Interviewer: What is the target, and where does the binder sit?

Designer: It is 2-phospho-L-lactate guanylyltransferase from Alphaproteobacteria. The site is a mostly helical surface, with a hydrophobic patch bordered by polar and charged residues. All structures and binding outcomes here are computed, not measured.

Interviewer: The target sequence is: MNWTALVPLKQGAERKTRLAGVLLREQRIAMTETMAALLLSCLREVDAIGRIVLLAPAPMAGVTWRADGGRGVNGELAAYRAEHPRDALLVIHPDLPDVTPSDIAALLAATSDGRIAIAPDRHGTGTNALALPAGAAIGFAFGPDSCARHRSAAGNRAAIVERHGLAFDIDEPEDLALMAARAGS

The starting design, a 67-residue minibinder with two helices, is: RRRERRLEILRRLRRVALKIFEELFDAMSRRRRRGGGGHPTEEEQVQIDLFIFLIQMLVRLFRRLFQ

This is the structural model for those sequences.
């Protein structure tokens, strides 16, 4: 097992979420913490992943922690990669309520020829996960238009992975409504 | 240690979900006393959706932690 999964956990301020205007802080924390716990459980089921690191302002019990130093997500990722340039590195955001171990395994498998695997959001504009095989490097560009930016940075090494569990993230009140509608069916 | 963290997360989920339920119940009661309709406001609908989301996540997390 040689993959490191790096999970950036931010409170909602840096995320492009309209939920921050309509939810209480403790409600946002409960959402974020729950989805992070689900993701951590999924990551532990993927045999190829030998290490999980939470990149966050505060630690979570039972998880290897790297303190977020306030450089922004891309700056923190770049700092981590500079310290671990040869690791096979999965960067995966925790706001994926439908993620499964199979989705994660498929993303990692897409790197088998040395390609960089990119999991877009469901709109094809953002990036919910990025897998860099051992020694691979790109400039991290999470944020607006990050799918295009990561694809450009990877060039002909890019592999796009489209899985529902990697594409569906919680960002807006409408996303909660979609989840609620599925429970009713 | 991992078990303790899992239980703490579940307790937090329960606490937040129960608070949402109580606040929705209070809001519905106030609206009924004023003679209002039974339809939730837009803000109340987001809270309903969040409640259902948290219950869904609680079930999924429980299944993964205690199977």
């Amino acid at each position: 097992m040689n993959w490191t999964a790096l999970v950036p956990l931010k409170q909602g301020a840096e995320r492009k979420t309209r939920l921050a205007g309509v939810l209480l802080r403790e409600q946002r924390i409960a959402m974020t913490e729950t989805m992070a716990a689900l993701l951590l459980s999924c990551l532990r089921e993927v045999d190829a992943i030998g290490r999980i690191v939470l990149l966050a302002p505060a630690p979570m019990a039972g998880v290897t922690w790297r303190a977020d130093g306030g450089r922004g997500v891309n700056g923190e990722l770049a700092a981590y990669r500079a310290e671990h340039p040869r690791d096979a590195l999965l960067v995966i955001h925790p706001d994926l309520p439908d993620v499964t171990p199979s989705d994660i395994a498929a993303l990692l498998a897409a790197t088998s020829d040395g390609r960089i695997a990119i999991a877009p959001d469901r709109h094809g504009t953002g990036t919910n996960a990025l897998a860099l095989p051992a020694g691979a490097a790109i400039g991290f560009a999470f944020g607006p238009d990050s799918c295009a930016r990561h694809r450009s940075a990877a060039g002909n090494r890019a592999a796009i992975v489209e899985r529902h569990g990697l594409a569906f993230d919680i960002d807006e009140p409408e996303d909660l409504a979609l989840m609620a509608a599925r429970a009713g069916s | 240690r991992r078990r303790e963290r899992r239980l703490e997360i579940l307790r937090r989920l329960r606490r937040v979900a129960l608070k949402i339920f109580e606040e929705l119940f209070d809001a519905m009661s106030r609206r009924r006393r004023r003679g209002g309709g039974g339809h939730p406001t837009e803000e109340e609908q987001v809270q309903i959706d969040l409640f259902i989301f948290l219950i869904q996540m609680l079930v999924r997390l429980f299944r993964r932690l205690f199977q």

We compare each design with the best so far, the template. True or false: p.Arg5Gln would cost the binder some binding.

Designer: False; predicted binding is retained. On the first helix, Arg5 touches target Met60 and Ala61 and hydrogen-bonds to the latter's backbone, but sits near the positive target Arg44. Glutamine keeps only the packing against Ala61, so relief from repulsion may offset the lost contacts. The template stays.

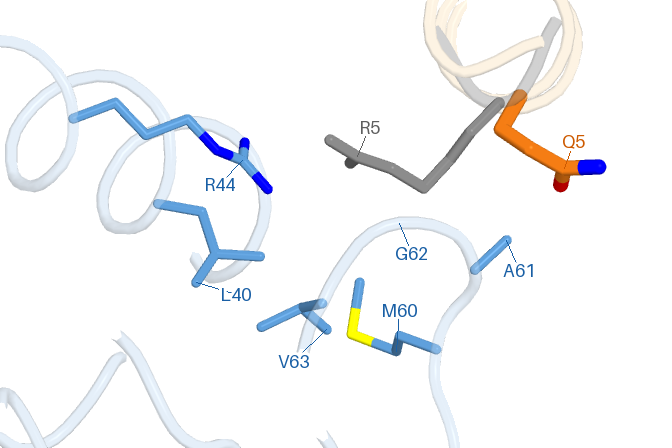
The p.Arg5Gln change, with the old side chain gray, the new one orange, and target residues including Arg44, Met60 and Ala61 blue. In every panel, a dashed line is a polar contact in that particular model; some don't hold up in repeat predictions, and the text doesn't count them.

Interviewer: If p.Gln47Glu were the only difference from the template, would binding remain the same?

Designer: No, it is predicted to decrease. Gln47, on the second helix, hydrogen-bonds to target Gln27, which glutamate only grazes. Glutamate adds a charge and its side chain cannot donate a hydrogen bond, and either could explain the loss.

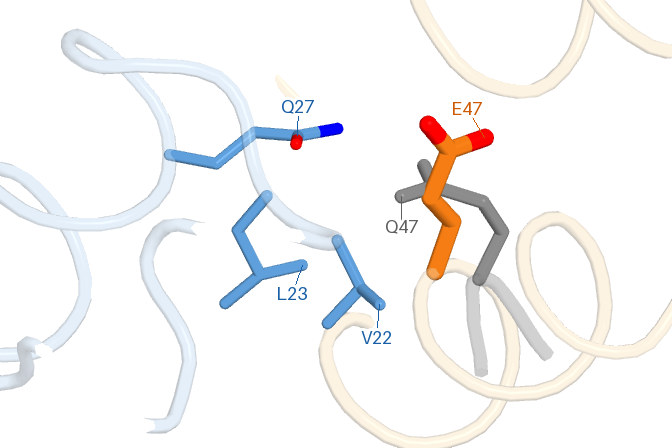
The p.Gln47Glu change beside target Val22, Leu23 and Gln27.

Interviewer: Would ordering p.Leu50Thr, p.Met57Val and p.Arg60Asn together give me a better binder?

Designer: No, a far worse one, by prediction. In the template, Leu50 rests against target Leu23, Gln27 and Met31, and Met57 against target Thr34, Leu38 and Pro97. Arg60 bonds to the target's Pro97 backbone and pairs with its Asp98. The new design cannot be placed reliably, so its contacts are unknown, and no single change can be blamed.

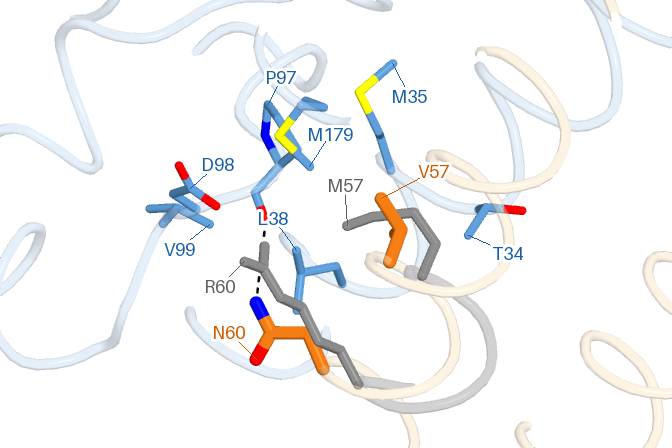
The p.Met57Val and p.Arg60Asn changes with target Thr34, Leu38, Pro97 and Asp98.

Interviewer: True or false: combining p.Gln47Met, p.Gln56Leu and p.Leu61Gln would cost some binding.

Designer: True, predicted binding falls. The nonpolar Met47 and Leu56 give up hydrogen bonds to target Gln27 and the target Met179 backbone, respectively. The polar Gln61 still meets target Leu38 but leaves target Ala37. The binder also shifts, which further blurs each change's share.

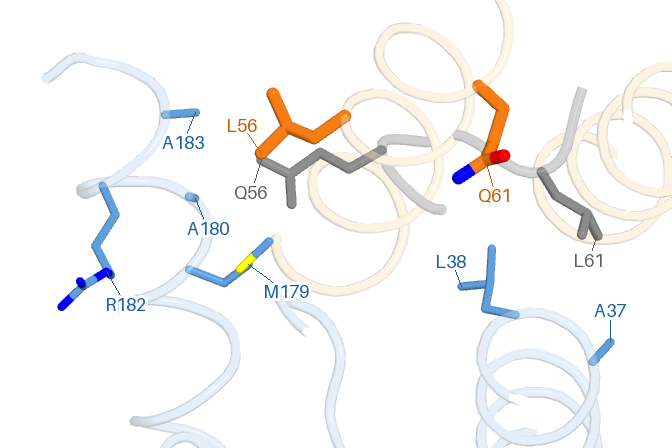
The p.Gln56Leu and p.Leu61Gln changes with target Ala37, Leu38, Met179 and Ala183.

Interviewer: If p.Val46Ala, p.Ile52Leu and p.Phe53Met were the only differences, would binding hold?

Designer: No, it is predicted to drop sharply. Ala46 meets target Val22, and Leu52 keeps the contact with target Ala180. Phe53 lies among target Met31, Met35, Ile170, Leu176 and Met179, and methionine misses Met35. That may contribute, but the contacts hardly explain so large a drop.

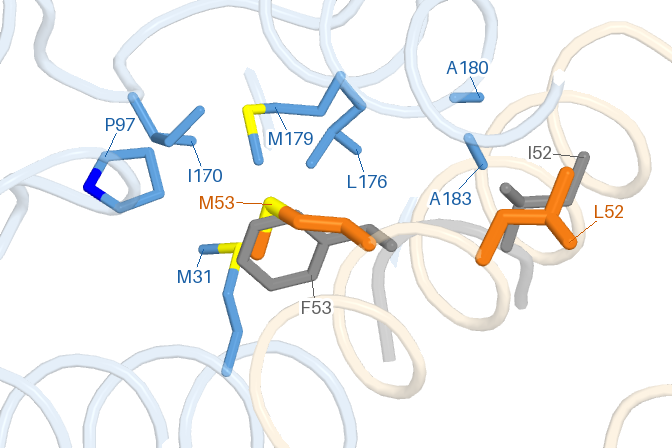
The p.Phe53Met and p.Ile52Leu changes with target Met31, Ile170, Leu176, Met179 and Ala180.

Interviewer: Would ordering p.Arg64His give me a better binder?

Designer: No, an equivalent one is predicted, so the template stays. Near the end of the second helix, Arg64 hydrogen-bonds to target Ser41 and forms a salt bridge with target Glu45. Histidine still touches that serine and hydrogen-bonds to the glutamate, apparently an adequate substitute.

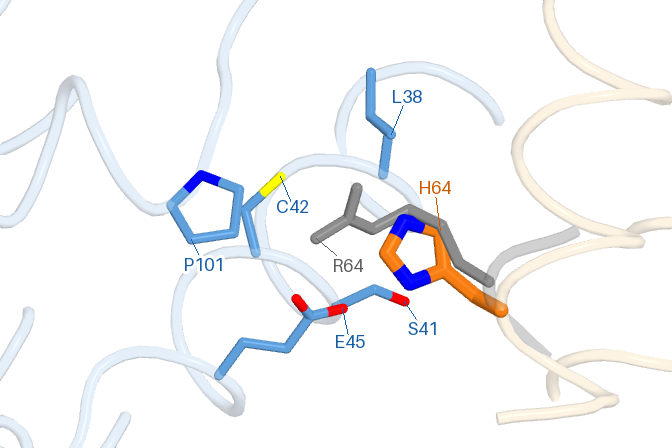
The p.Arg64His change beside target Ser41 and Glu45.

Interviewer: True or false: p.Leu50Ala would cost some binding.

Designer: False; it gains predicted binding and becomes the template. Alanine only brushes target Leu23, Gln27 and Met31, where leucine made fuller contact. Elsewhere, binder Ile20, Glu43 and Val46 now reach target Glu26, Val22 and Pro173, respectively, and binder Arg2 and Arg5 no longer sit by target Arg44. A smaller side chain may let the helices settle more favorably.

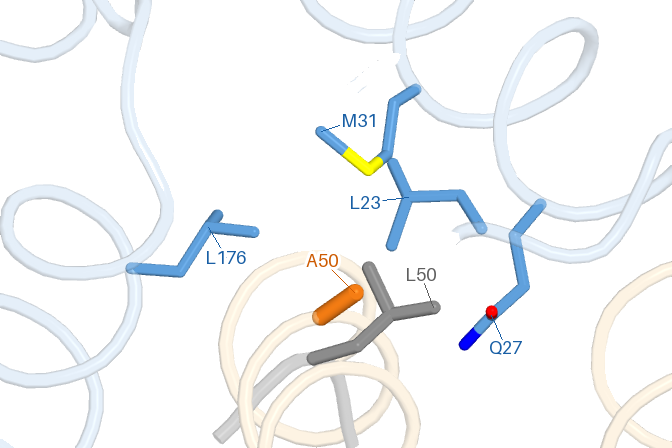
The p.Leu50Ala change among target Leu23, Gln27, Met31 and Leu176.

Interviewer: If p.Arg5Gln were the only difference from this new template, would binding remain the same?

Designer: Yes, it is expected to stay about the same. Arg5 now only skims target Ala61 and Gly62, and glutamine skims the latter, so there seems little to lose. The change is not carried forward.

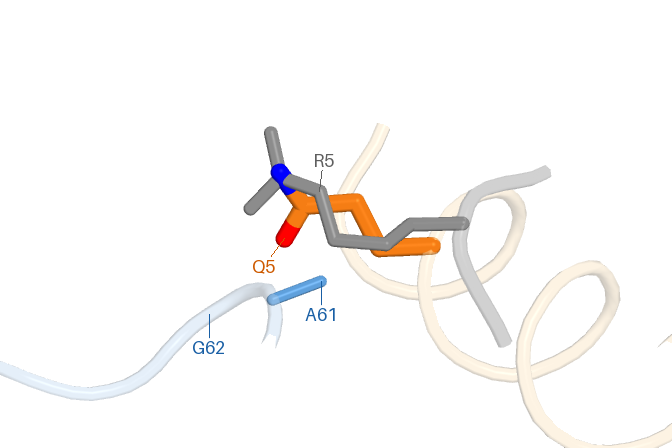
The p.Arg5Gln change near target Ala61 and Gly62.

Interviewer: Would ordering p.Ile48Arg improve on what I have?

Designer: No, it gives a far worse predicted binder. Neither side chain at this second-helix position has a consistent target contact, yet neighboring Gln47 loses its contact with target Leu24 and its backbone hydrogen bond to target Gln27. The effect looks indirect: isoleucine may support the binder's own fold in a way that charged arginine cannot.

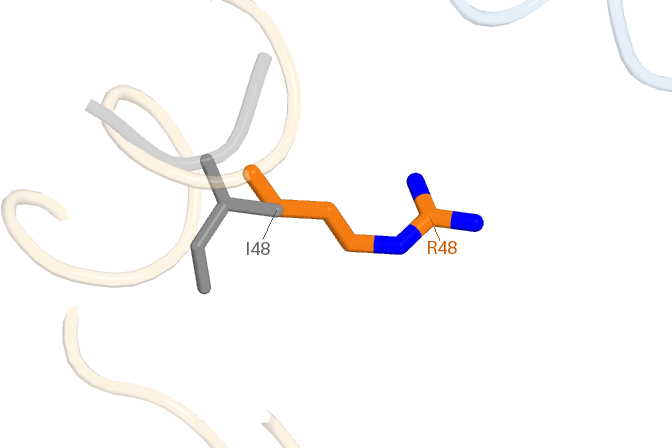
The p.Ile48Arg change, with no target residue close enough to show.

Interviewer: True or false: p.Leu61Val would cost some binding.

Designer: True, and the predicted loss is large. Both side chains touch target Ala37 and Leu38, although binder Met57 now loses the latter. Valine is shorter, branches near the backbone and favors helices less, which may matter. The contacts alone do not explain the size of the loss.

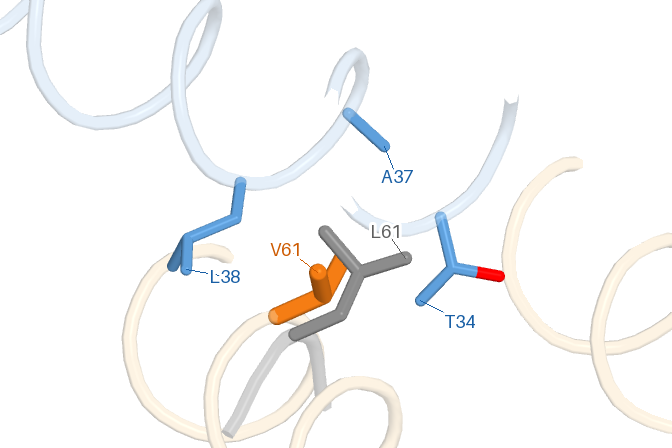
The p.Leu61Val change beside target Thr34, Ala37 and Leu38.

Interviewer: With p.Leu13Lys, p.Ile20Leu and p.Leu61Tyr together, would binding remain the same?

Designer: No, modelled binding decreases greatly. On the first helix, position 13 loses its faint contact with target Glu33 and Thr34, and position 20 leaves target Glu26 and Gln27. Tyr61 keeps target Ala37 but loses target Leu38. The ring may fit poorly, though this design does not isolate it.

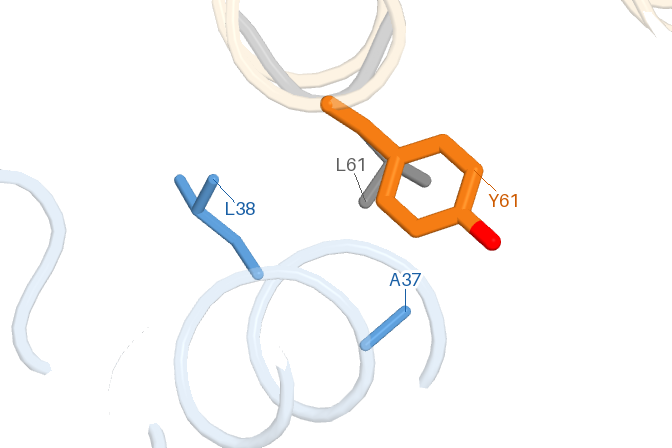
The p.Leu61Tyr change beside target Ala37 and Leu38.

Interviewer: Would ordering p.Ile20Val, p.Phe51His and p.Arg64Val give me a better binder?

Designer: No, a worse one is predicted. Val20 keeps target Gln27 but loses target Glu26, while position 51 hardly meets the target either way. Val64 cannot pair with target Glu45, and binder Arg60 loses its salt bridge to target Asp98. Losing those charge pairs is a plausible cause.

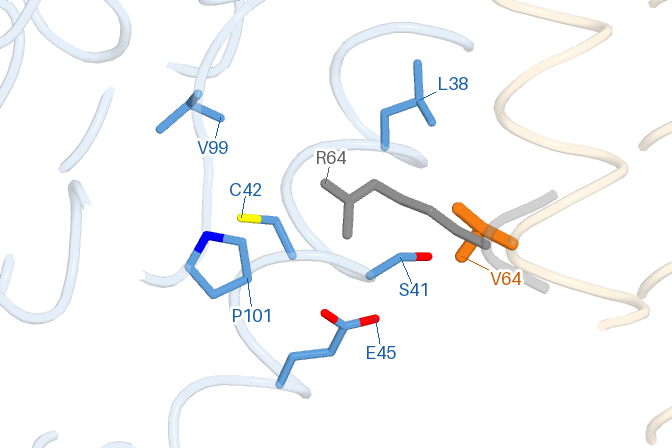
The p.Arg64Val change near target Ser41, Cys42 and Glu45.

Interviewer: True or false: p.Ile52Val, p.Phe53Leu and p.Arg60Glu together would cost some binding.

Designer: True, predicted binding falls steeply. Val52 still touches target Ala180, but Leu53 retains only target Ile170 and Met179 from the ring's contacts. Glu60 loses the bonds to the target's Pro97 backbone and Asp98. An acid near that aspartate may be unfavorable, but the changes cannot be separated.

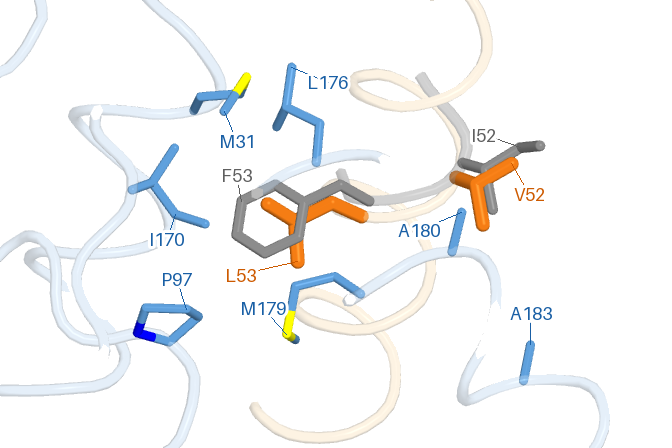
The p.Phe53Leu and p.Ile52Val changes with target Met31, Ile170, Met179 and Ala180.

Interviewer: If p.Ile20Arg were the only difference, would binding remain the same?

Designer: No, it is expected to decrease. Isoleucine lies against target Glu26 and Gln27, whereas arginine meets target Leu24 and Gln27 without forming a salt bridge. Binder Gln47 loses its hold on both of those residues, so the longer side chain may be disturbing it.

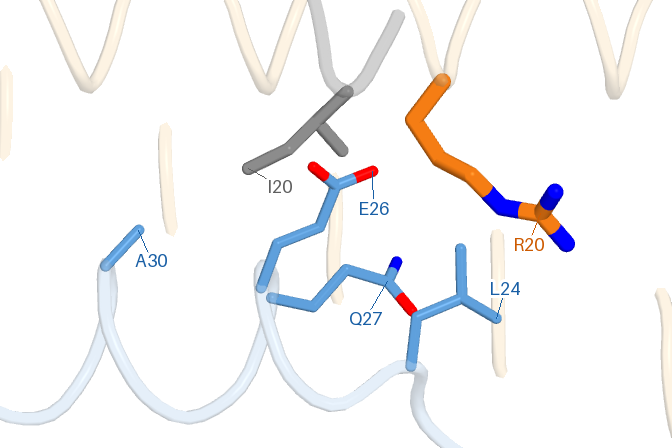
The p.Ile20Arg change beside target Leu24, Glu26 and Gln27.

Interviewer: Would ordering p.Arg2Val, p.Ile20Val and p.Phe53Val give me a better binder?

Designer: Yes, a better predicted binder, and it becomes the template. Position 2 has no stable target contact before or after, and Val20 keeps target Gln27 while losing target Glu26. Val53 gives up target Met35, Pro97 and Ile170, keeps Met31, Leu176 and Met179, and adds Ala180.

Binder Glu23 now touches target Leu24 and hydrogen-bonds to the backbone of target Arg25 and Glu26, although binder Arg12 loses its salt bridge to target Glu33. Smaller side chains may allow a seating in which the carboxylate reaches those backbone groups, but no change can be credited alone.

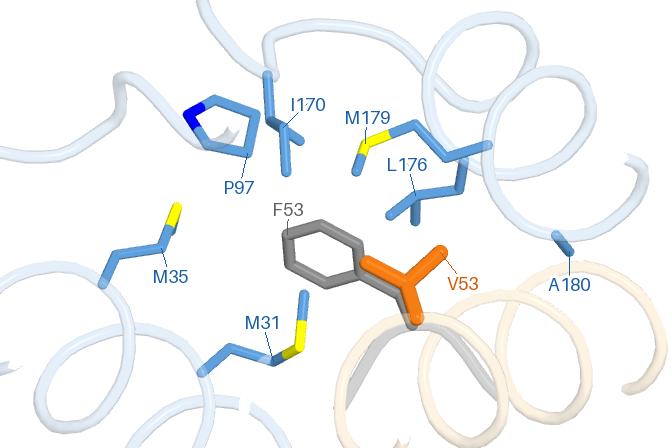
The p.Phe53Val change among target Met31, Leu176, Met179 and Ala180.

Interviewer: True or false: p.Ile52Thr would cost some binding.

Designer: True, computed binding declines. Threonine still touches target Ala180, but binder Glu23 loses its bonds to the target backbone and sits near the like charge of target Glu26. A smaller, more polar residue at 52 may alter how the whole binder sits.

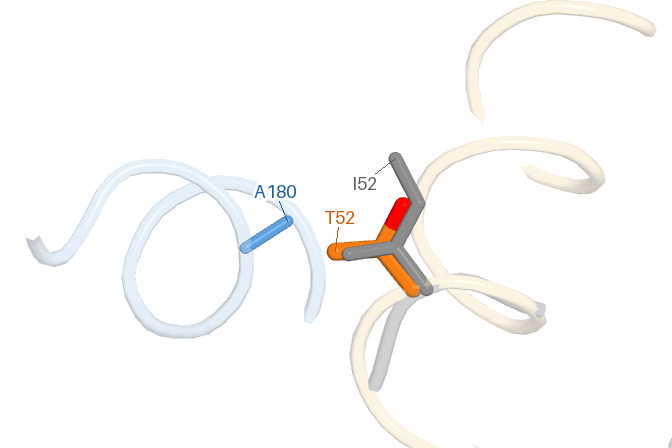
The p.Ile52Thr change beside target Ala180.

Interviewer: If p.Gly36Asn were the only difference, would binding remain the same?

Designer: No, it is predicted to decrease. This position lies in the binder's connecting loop, where neither residue has a lasting target contact. Binder Glu23 again loses its bonds to the target backbone, while binder Arg12 regains target Glu33. Glycine's flexibility may help position the helices, though the contacts show no direct cause.

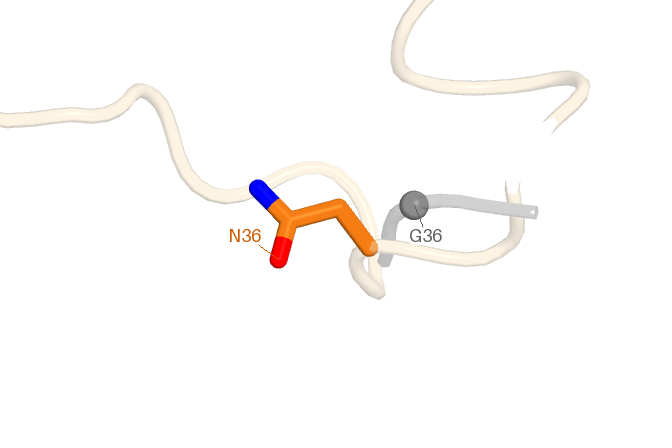
The p.Gly36Asn change, with the old binder laid onto the new pose and no target residue close enough to show.

Interviewer: Which design is best overall?

Designer: The one carrying p.Arg2Val, p.Ile20Val, p.Leu50Ala and p.Phe53Val. It is predicted to bind better than the start, with a confidently modelled interface. Its sequence is: RVRERRLEILRRLRRVALKVFEELFDAMSRRRRRGGGGHPTEEEQVQIDAFIVLIQMLVRLFRRLFQ

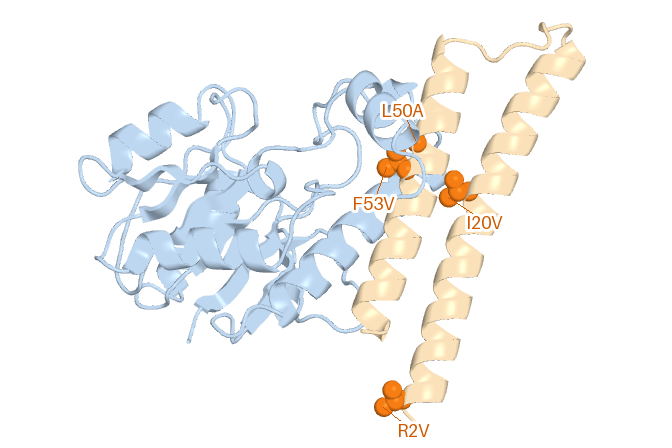
The final complex, with the target pale blue, the binder pale orange and side chains that differ from the start as orange spheres.

Interviewer: What does this target want from a binder?

Designer: The predictions favor a second helix with a hydrophobic face of mixed sizes. Alanine is preferred to leucine at 50, and valine serves at 53, at least alongside its companion changes. Binder Leu54, Met57 and Leu61 cover the target helix from Ala30 to Leu38, while binder Ile52 meets target Ala180.

Around that face, they favor polar partners. Binder Glu23 bonds to the target backbone from Arg25 to Gln27, and binder Gln47, Gln56 and Arg60 to the backbone of target Val22, Met179 and Pro97, respectively. Binder Lys19 pairs with target Glu26, and binder Arg64 with target Glu45, where histidine also serves in the starting design.

They disfavor glutamate at 47, arginine at 20, threonine at 52 and especially valine at 61. They also favor keeping binder Ile48 and Gly36, which appear to matter even without consistent contact with the target.